# Designing a minibinder against CcmA

The target is the cytochrome c biogenesis ATP-binding export protein CcmA from Vibrio parahaemolyticus serotype O3:K6.

Target sequence: MLEVSNLTAIRDERVLFENLQFEIKPGELVQIEGRNGTGKTTLLRIITGLGDREEGMIKWKGEEVEKSRDVFHQDLLFLGHQTGVKRELTAFENLRFYQSIQNNSTSDEEIFTALTQVGLAGREDVPVAQLSAGQQRRVALARLWLSKQILWILDEPLTAIDKQGVKVLEALFAQHADNGGIVMLTTHQDMFADSPKLRKIKLGD

Starting binder sequence: DEVRERLRELFKELAKEEGATTEKEMRNLFSFLVHRSFDFGEADEDDPIYQAMYEAHKKGYGLYPLGKELAKEIASE

Backbone model:
């Protein structure tokens, strides 16, 4: 369970949000809503520890995240604005690298399958520097198919994804939640027209 | 090994700068550095601590187990 209590964020002397209060339980699929500039990305970055908060507390499994970062980050997959992919490595090598850092035993077939799911079949051996920005984003998205982490925090994961790809990702997010996971995301697109249990948390206004 | 020792010295200095004094605080700091650098994609690749962690990884160290070892060693000094 992720718990956010009395969270306040200030950026450039402007209060983005104040006294934000919510909790997200296992099995929930949550969209953070708000107009541009209301602090959606800032909220996600504060929860991951990449950004600072003015006030409040964030707990994971009953523990403050700052006091249990090793547990929290083992449970967390964060896909932010930056892909983090290593440009000199191929798409395959990037995924192998992520799995190796996480000490995951992952077969080559699993990696090829993940790349196929994001539309990179046939480009597994291409250095990422030679891929389009959209393809580089898809290398990062392939991590979702290989993830062992229960908590997914995804900042605009559907950007530049075609309609079929959005349906594939929607199904993946729903399956993760159905398996007891948590998905927390932002998006500008209408999601889940097929009526999955999407909970919305609105920032601003 | 020189790669491990380089990383240990850099991390010891960083832990001091960040005020991490207990084994648990150091373990948490190291874990965050690994995640920020390699999972979140938010590292400055010119940062010596990033480079030292990457070199240790290329040498075959599991970074999370290594961080636990280093935290224990440094906290016991």
């Amino acid at each position: 369970m992720l718990e956010v209590s009395n969270l306040t964020a200030i950026r450039d002397e402007r209060v983005l949000f104040e006294n934000l209060q919510f909790e997200i339980k296992p099995g929930e699929l949550v969209q953070i809503e708000g107009r541009n500039g209301t602090g959606k990305t800032t909220l996600l970055r504060i929860i991951t520890g990449l950004g600072d908060r003015e006030e409040g507390m964030i707990k994971w499994k009953g523990e403050e995240v700052e006091k249990s970062r090793d547990v929290f980050h083992q449970d967390l997959l964060f896909l932010g604005h930056q892909t983090g992919v290593k440009r000199e490595l191929t798409a395959f090598e990037n995924l192998r690298f992520y799995q190796s850092i996480q000490n995951n035993s992952t077969s080559d077939e699993e990696i090829f399958t993940a790349l196929t799911q994001v539309g990179l079949a046939g480009r597994e051996d291409v250095p990422v520097a030679q891929l389009s920005a959209g393809q580089q984003r898809r290398v990062a998205l392939a991590r979702l198919w290989l993830s062992k982490q229960i908590l997914w925090i995804l900042d605009e994961p559907l950007t530049a994804i075609d309609k079929q790809g959005v349906k594939v990702l929607e199904a993946l997010f729903a399956q993760h939640a159905d398996n007891g996971g948590i998905v927390m995301l932002t998006t500008h697109q209408d999601m889940f027209a097929d009526s999955p249990k999407l909970r919305k948390i609105k920032l601003g206004d | 090994d020189e790669v491990r020792e380089r990383l240990r010295e850099l991390f010891k200095e960083l832990a001091k700068e960040e005020g991490a004094t207990t084994e648990k605080e150091m373990r948490n700091l190291f874990s965050f550095l690994v995640h920020r650098s390699f999972d979140f994609g938010e590292a400055d690749e010119d940062d010596p601590i990033y480079q030292a962690m990457y070199e240790a990884h290329k040498k075959g160290y599991g970074l999370y187990p290594l961080g636990k070892e280093l935290a224990k060693e440094i906290a016991s000094e």

All structures and binding effects here are model predictions, so experiments could tell a different story.

## Helix 2 and the adjoining loop

Trial 1. What does R36M/L63V, in binder helices 2 and 4, do to the starting design?

Result: Predicted affinity is lower, so the starting design remains the baseline. Methionine rests against target L50 as arginine does, but without the charge, and position 63 only grazes target I101 either way. Binder H35 loses its hydrogen bond to the backbone of target H73, but no contact clearly explains the loss.

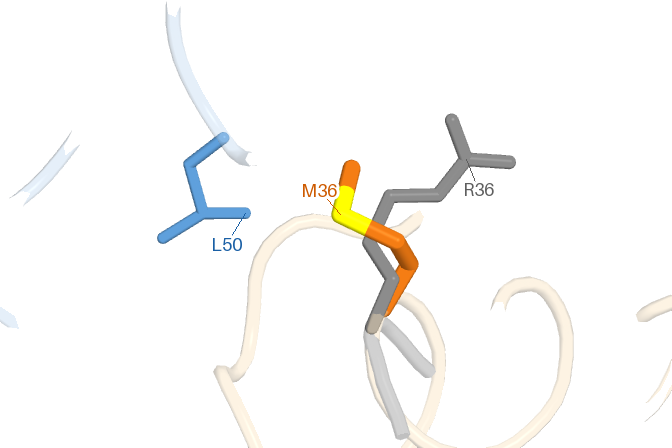
R36M beside target L50, with the old side chain gray, the new one orange and the target blue. Each close-up shows one of several predicted models, with close polar atoms joined by dashes; the discussion ignores those that don't recur across predictions.

Trial 2. How does R6K/H35F, in helices 1 and 2, compare?

Result: Predicted affinity is about the same, and the baseline stays. Position 6 makes no lasting target contact. Phenylalanine at 35 gives up histidine's hydrogen bond but reaches a largely nonpolar patch of target T48, L50, H73, L76 and F78. Binder F40 loses touch with target H73 and L76, so the packing may simply be redistributed.

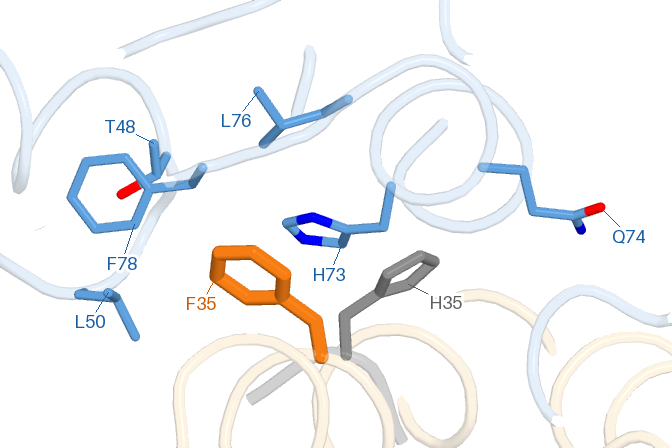
H35F among target T48, L50, H73, L76 and F78.

Trial 3. What follows from D39R/H57D, in helices 2 and 3?

Result: A large predicted loss. Binder D39 forms a salt bridge with target R143, whereas arginine brings a like charge close to it, a plausible penalty. Aspartate at 57 hydrogen-bonds to target S100 but loses histidine's contact with target I101, so both changes may contribute.

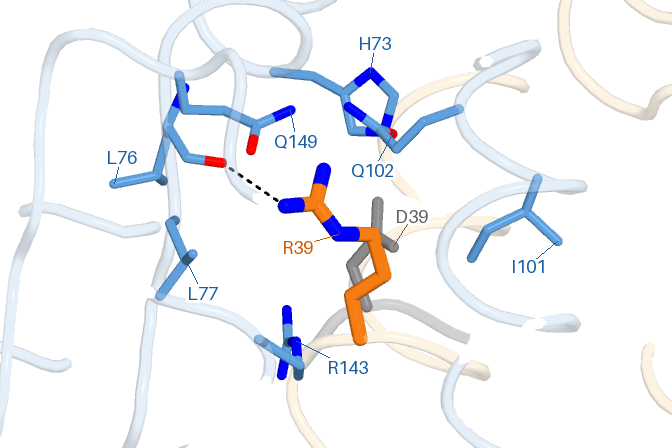
D39R near target L76, I101, Q102 and R143.

Trial 4. How does the binder fare with F32I/E42L, in helix 2 and the following loop?

Result: The pair is strongly disfavored by the calculation. The binder's F32 ring lies against target G49, R69 and H73, of which isoleucine keeps only R69. Leucine at 42 cannot replace glutamate's salt bridge to target R45. Reduced packing and the missing charge pair could each matter.

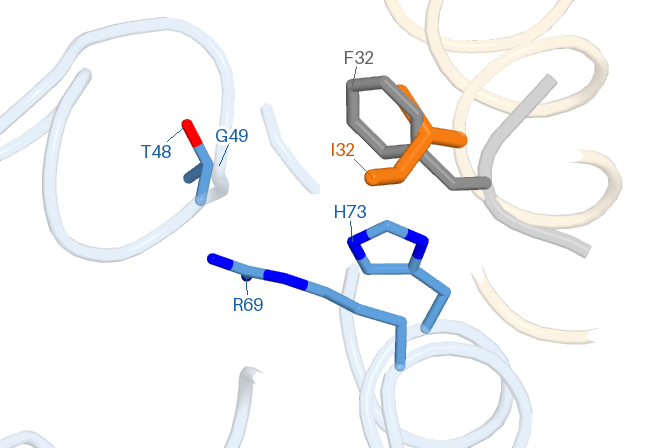
F32I beside target G49, R69 and H73.

Trial 5. What happens with F40Y/G41P, both in that loop?

Result: Predicted affinity is much lower. Tyrosine keeps phenylalanine's contacts with target L50 and F78 but loses target T48, H73 and L76. Proline meets target Q82, which glycine only brushes. The added hydroxyl may suit this nonpolar surface poorly, or proline may restrict a loop that needs glycine's flexibility.

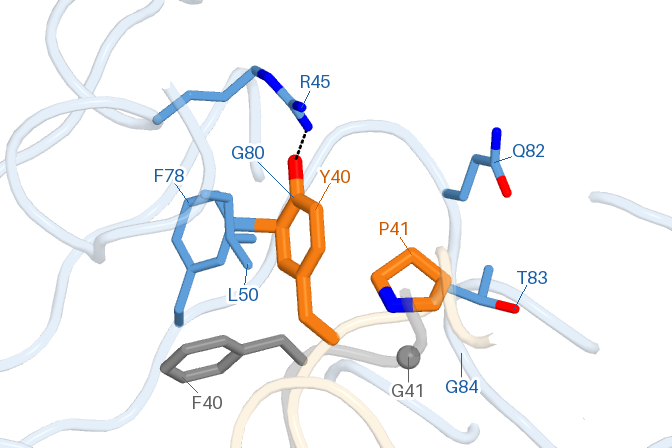
F40Y/G41P near target L50, F78 and Q82.

## Helix 2 between target R69 and I101

Trial 6. What is the effect of E13A/V34E, in helices 1 and 2?

Result: A predicted gain, and both changes enter the baseline. Position 13 has no stable target contact. The longer glutamate at 34 lies against target I101, which valine scarcely reaches. Elsewhere, binder E45 gains a salt bridge to target K86, and binder Y54 a hydrogen bond to target E88. These additions may outweigh lost contacts at binder H35 and H57, though neither change can be credited alone.

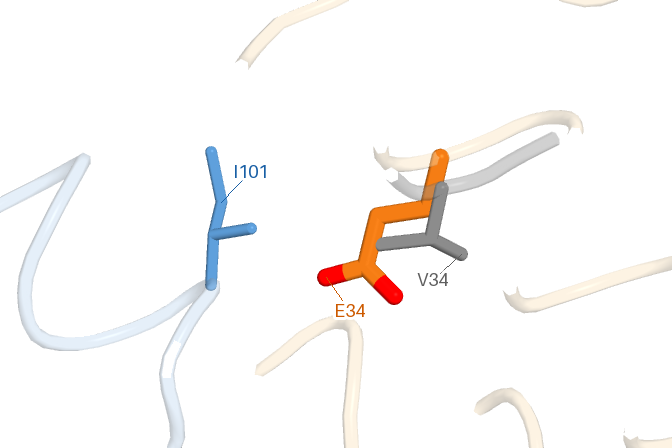
V34E beside target I101.

Trial 7. Where does F32E/H57V, in helices 2 and 3, leave the design?

Result: It is disfavored by the calculation. Glutamate gives up the ring's packing against target G49 and R69, while valine at 57 keeps target F97 and adds target I101. Losing nonpolar surface at 32 may cost more than valine returns.

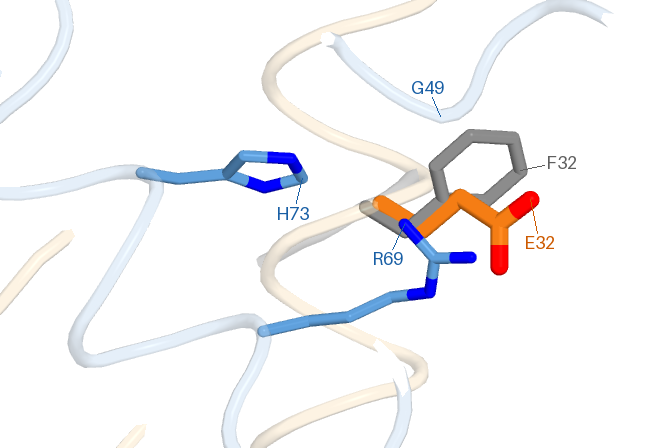
F32E near target G49, R69 and H73.

Trial 8. What does H35F/D39E, within helix 2, bring?

Result: Predicted affinity is higher, and this becomes the baseline. Histidine at 35 touches target H73 and I101, whereas phenylalanine spreads across target T48, L50, H73, L76 and F78. Glutamate at 39 keeps the negative charge but loses the salt bridge to target R143. Covering the nonpolar patch may help, yet H35F brings no predicted gain alongside R6K in trial 2, so D39E or the altered baseline may also matter.

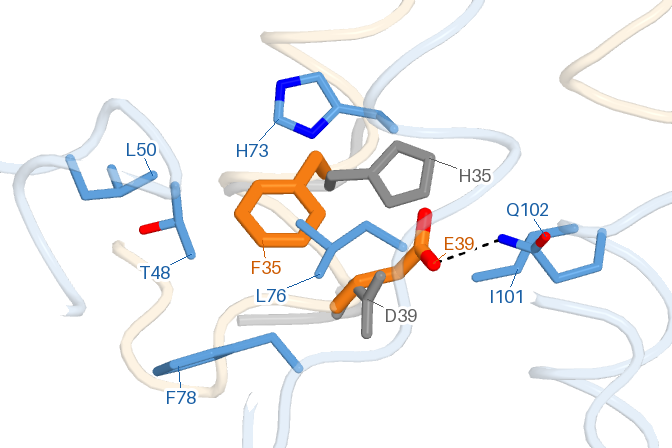
H35F/D39E with target T48, L50, H73, L76, F78, I101 and Q102.

## The loop and helices 3 and 4

Trial 9. How does R27T/G41V, in helix 2 and the loop, turn out?

Result: The predicted loss is large. Threonine still touches target D70 but lacks the charge for arginine's salt bridge. Valine at 41 adds contact with target G84, although its branched side chain may strain a loop shape that glycine allows.

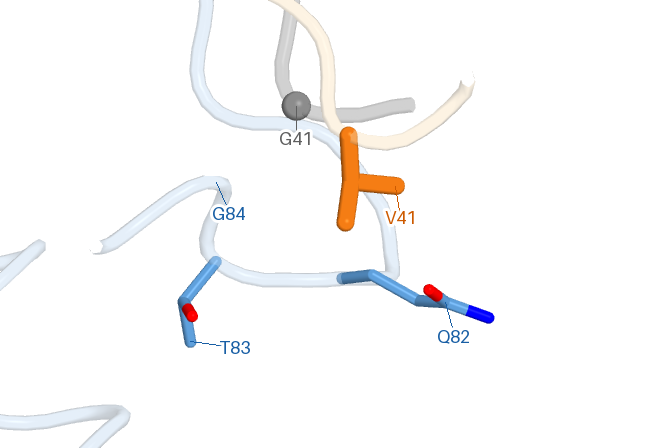
G41V beside target Q82, T83 and G84.

Trial 10. What comes of Y54I/Y64F, in helices 3 and 4?

Result: Predicted affinity is far lower. Binder Y54 leans on target K86 and hydrogen-bonds to target E88, and isoleucine does neither. Without its hydroxyl, the ring at 64 moves from target Q74 to Q102. Tyrosine's combination of ring and polar tip may suit both sites.

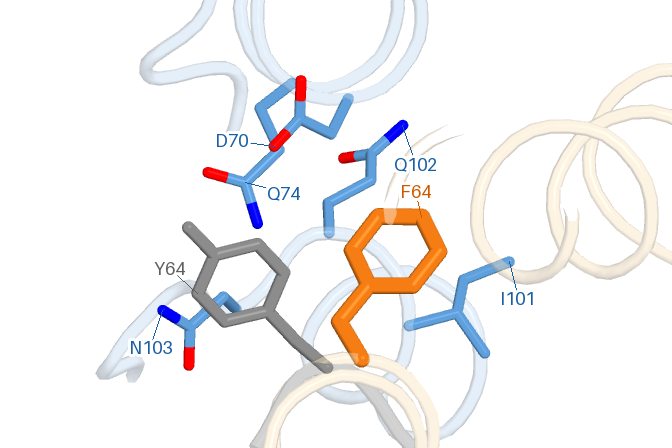
Y64F near target Q74, I101, Q102 and N103.

Trial 11. What about E39D/F40Y, where helix 2 meets the loop?

Result: The calculation strongly disfavors it. Aspartate restores the salt bridge to target R143 and hydrogen-bonds to target Q102. Tyrosine hydrogen-bonds to target R45 while staying against target L50 and F78. These contacts do not explain the loss, though binder E34, E42 and Y64 each lose packing. Both trials containing F40Y fare badly, which casts suspicion on the hydroxyl without isolating it.

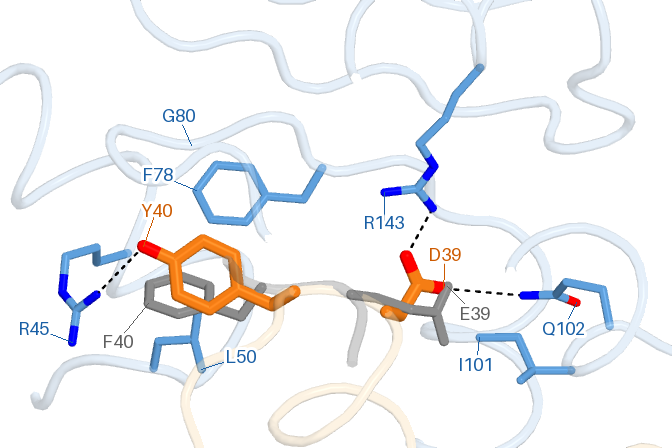
E39D/F40Y with target R45, L50, F78, Q102 and R143.

## The surface around target L50, R69 and H73

Trial 12. How does F32L/F35Y, in helix 2, compare with the baseline?

Result: Predicted affinity is essentially unchanged, and neither change is kept. Leucine holds target G49 and trades target L50 and R69 for H73. Tyrosine at 35 retains only target H73 from phenylalanine's patch. Binder E39 gains a salt bridge to target R143, which may offset the reduced packing.

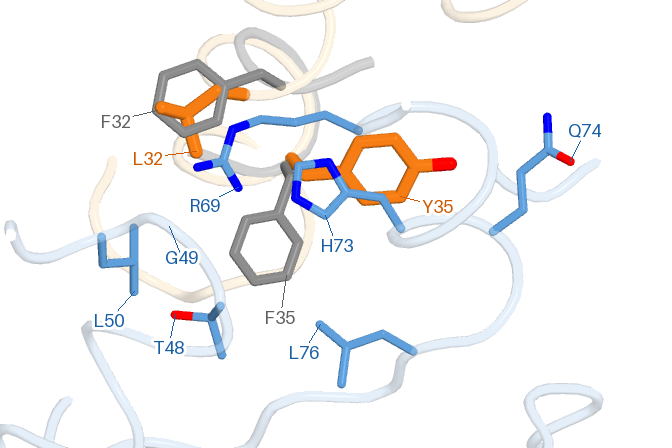
F32L/F35Y among target G49, L50, R69, H73 and L76.

Trial 13. What does F35L/Y64F, in helices 2 and 4, do?

Result: A large predicted loss. Leucine at 35 keeps only target H73, and the ring at 64 leaves target Q74 for I101 and Q102. Tyrosine at 35 sheds the same contacts in trial 12 without a net penalty, so their loss alone is an incomplete explanation. An aromatic ring at 35 may matter, or Y64F, shared with trial 10, may be responsible.

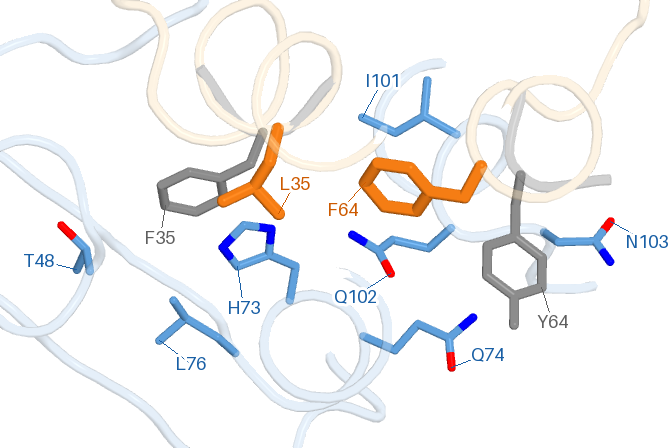
F35L/Y64F with target H73, Q74, L76, I101 and Q102.

Trial 14. How does K24R/L63Q, in helices 2 and 4, fare?

Result: Predicted affinity is lower. Arginine hydrogen-bonds to target S68 and the backbone of target K67, where lysine makes only glancing contact. Position 63 stays at the fringe of the interface. The new bonds do not account for the outcome, but lost packing at binder N28, E34 and E42 might.

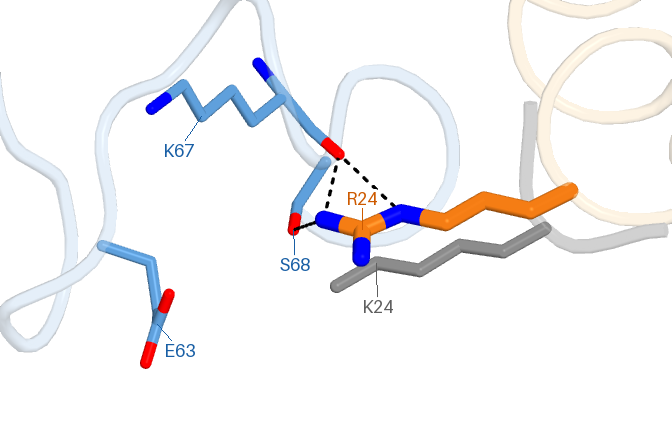
K24R near target E63, K67 and S68.

Trial 15. What follows from F32E/G41N, in helix 2 and the loop?

Result: This pair is heavily disfavored by the calculation. Glutamate forms a salt bridge with target R69 but loses the ring's contacts with target G49 and L50. Asparagine settles against target G84, which glycine hardly touches. The charge pair apparently cannot make up for lost nonpolar packing, reduced loop freedom, or both.

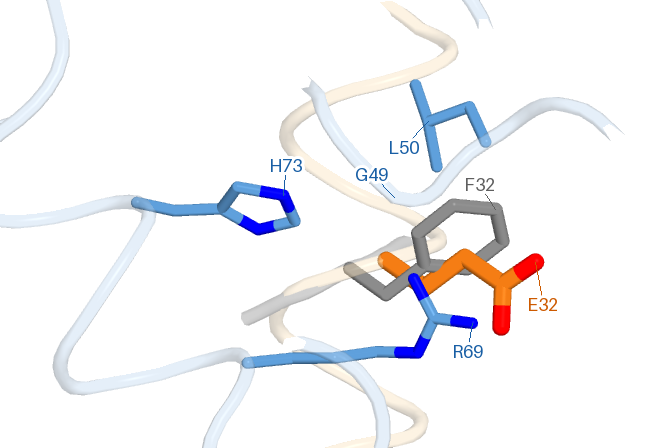
F32E beside target G49, L50, R69 and H73.

Trial 16. What is the effect of F32I/E45G, also in helix 2 and the loop?

Result: A predicted loss, so the baseline stands. Isoleucine keeps target G49 and R69 but exchanges target L50 for H73. Glycine at binder position 45 removes a faint contact with target K86. The binder also shifts on the target, making the cause hard to assign.

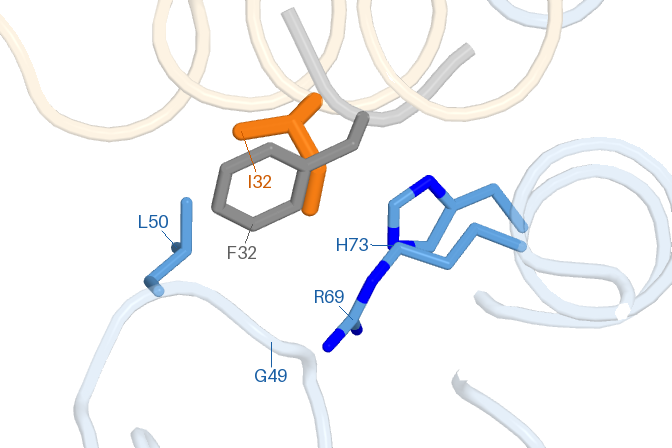
F32I with target G49, L50, R69 and H73.

## The whole interface

The best design is that of trial 8, carrying E13A/V34E/H35F/D39E, and its predicted affinity is higher than the starting design's.

Final binder sequence: DEVRERLRELFKALAKEEGATTEKEMRNLFSFLEFRSFEFGEADEDDPIYQAMYEAHKKGYGLYPLGKELAKEIASE

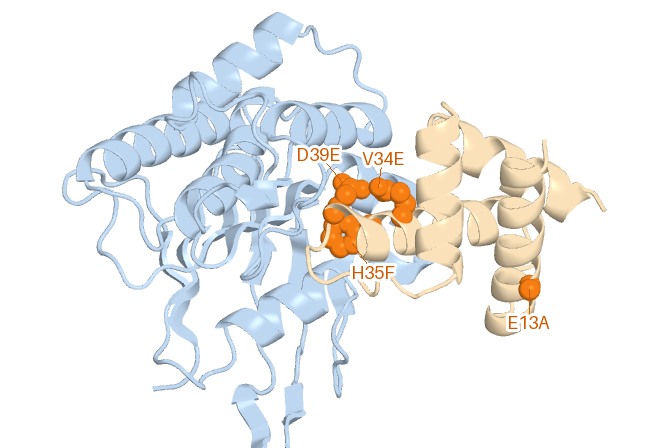
The final complex, with the target pale blue, the binder pale orange and the changed side chains as orange spheres.

The predictions favor a nonpolar center, with binder F32, F35 and F40 gathered around target L50 and the latter two reaching target F78. Leucine at 32 with tyrosine at 35 is tolerated. Around this center, they favor complementary polar groups: binder R27 with target D70, binder E42 with target R45, and binder Y54 with target K86 and E88. Binder N28 and Y50 also supply hydrogen bonds but are never varied. The preferred design has E34 against target I101, Y64 against target Q74, an acidic residue at 39 near target R143, and glycine at 41.

The calculation disfavors designs with glutamate or isoleucine at binder position 32, arginine at 39, tyrosine at 40, phenylalanine at 64, or proline, valine or asparagine at 41. It also disfavors those that remove the polar groups at 27, 42 or 54. Because every trial pairs two changes, these preferences are inferences, and an added hydrogen bond or salt bridge does not by itself ensure a predicted gain.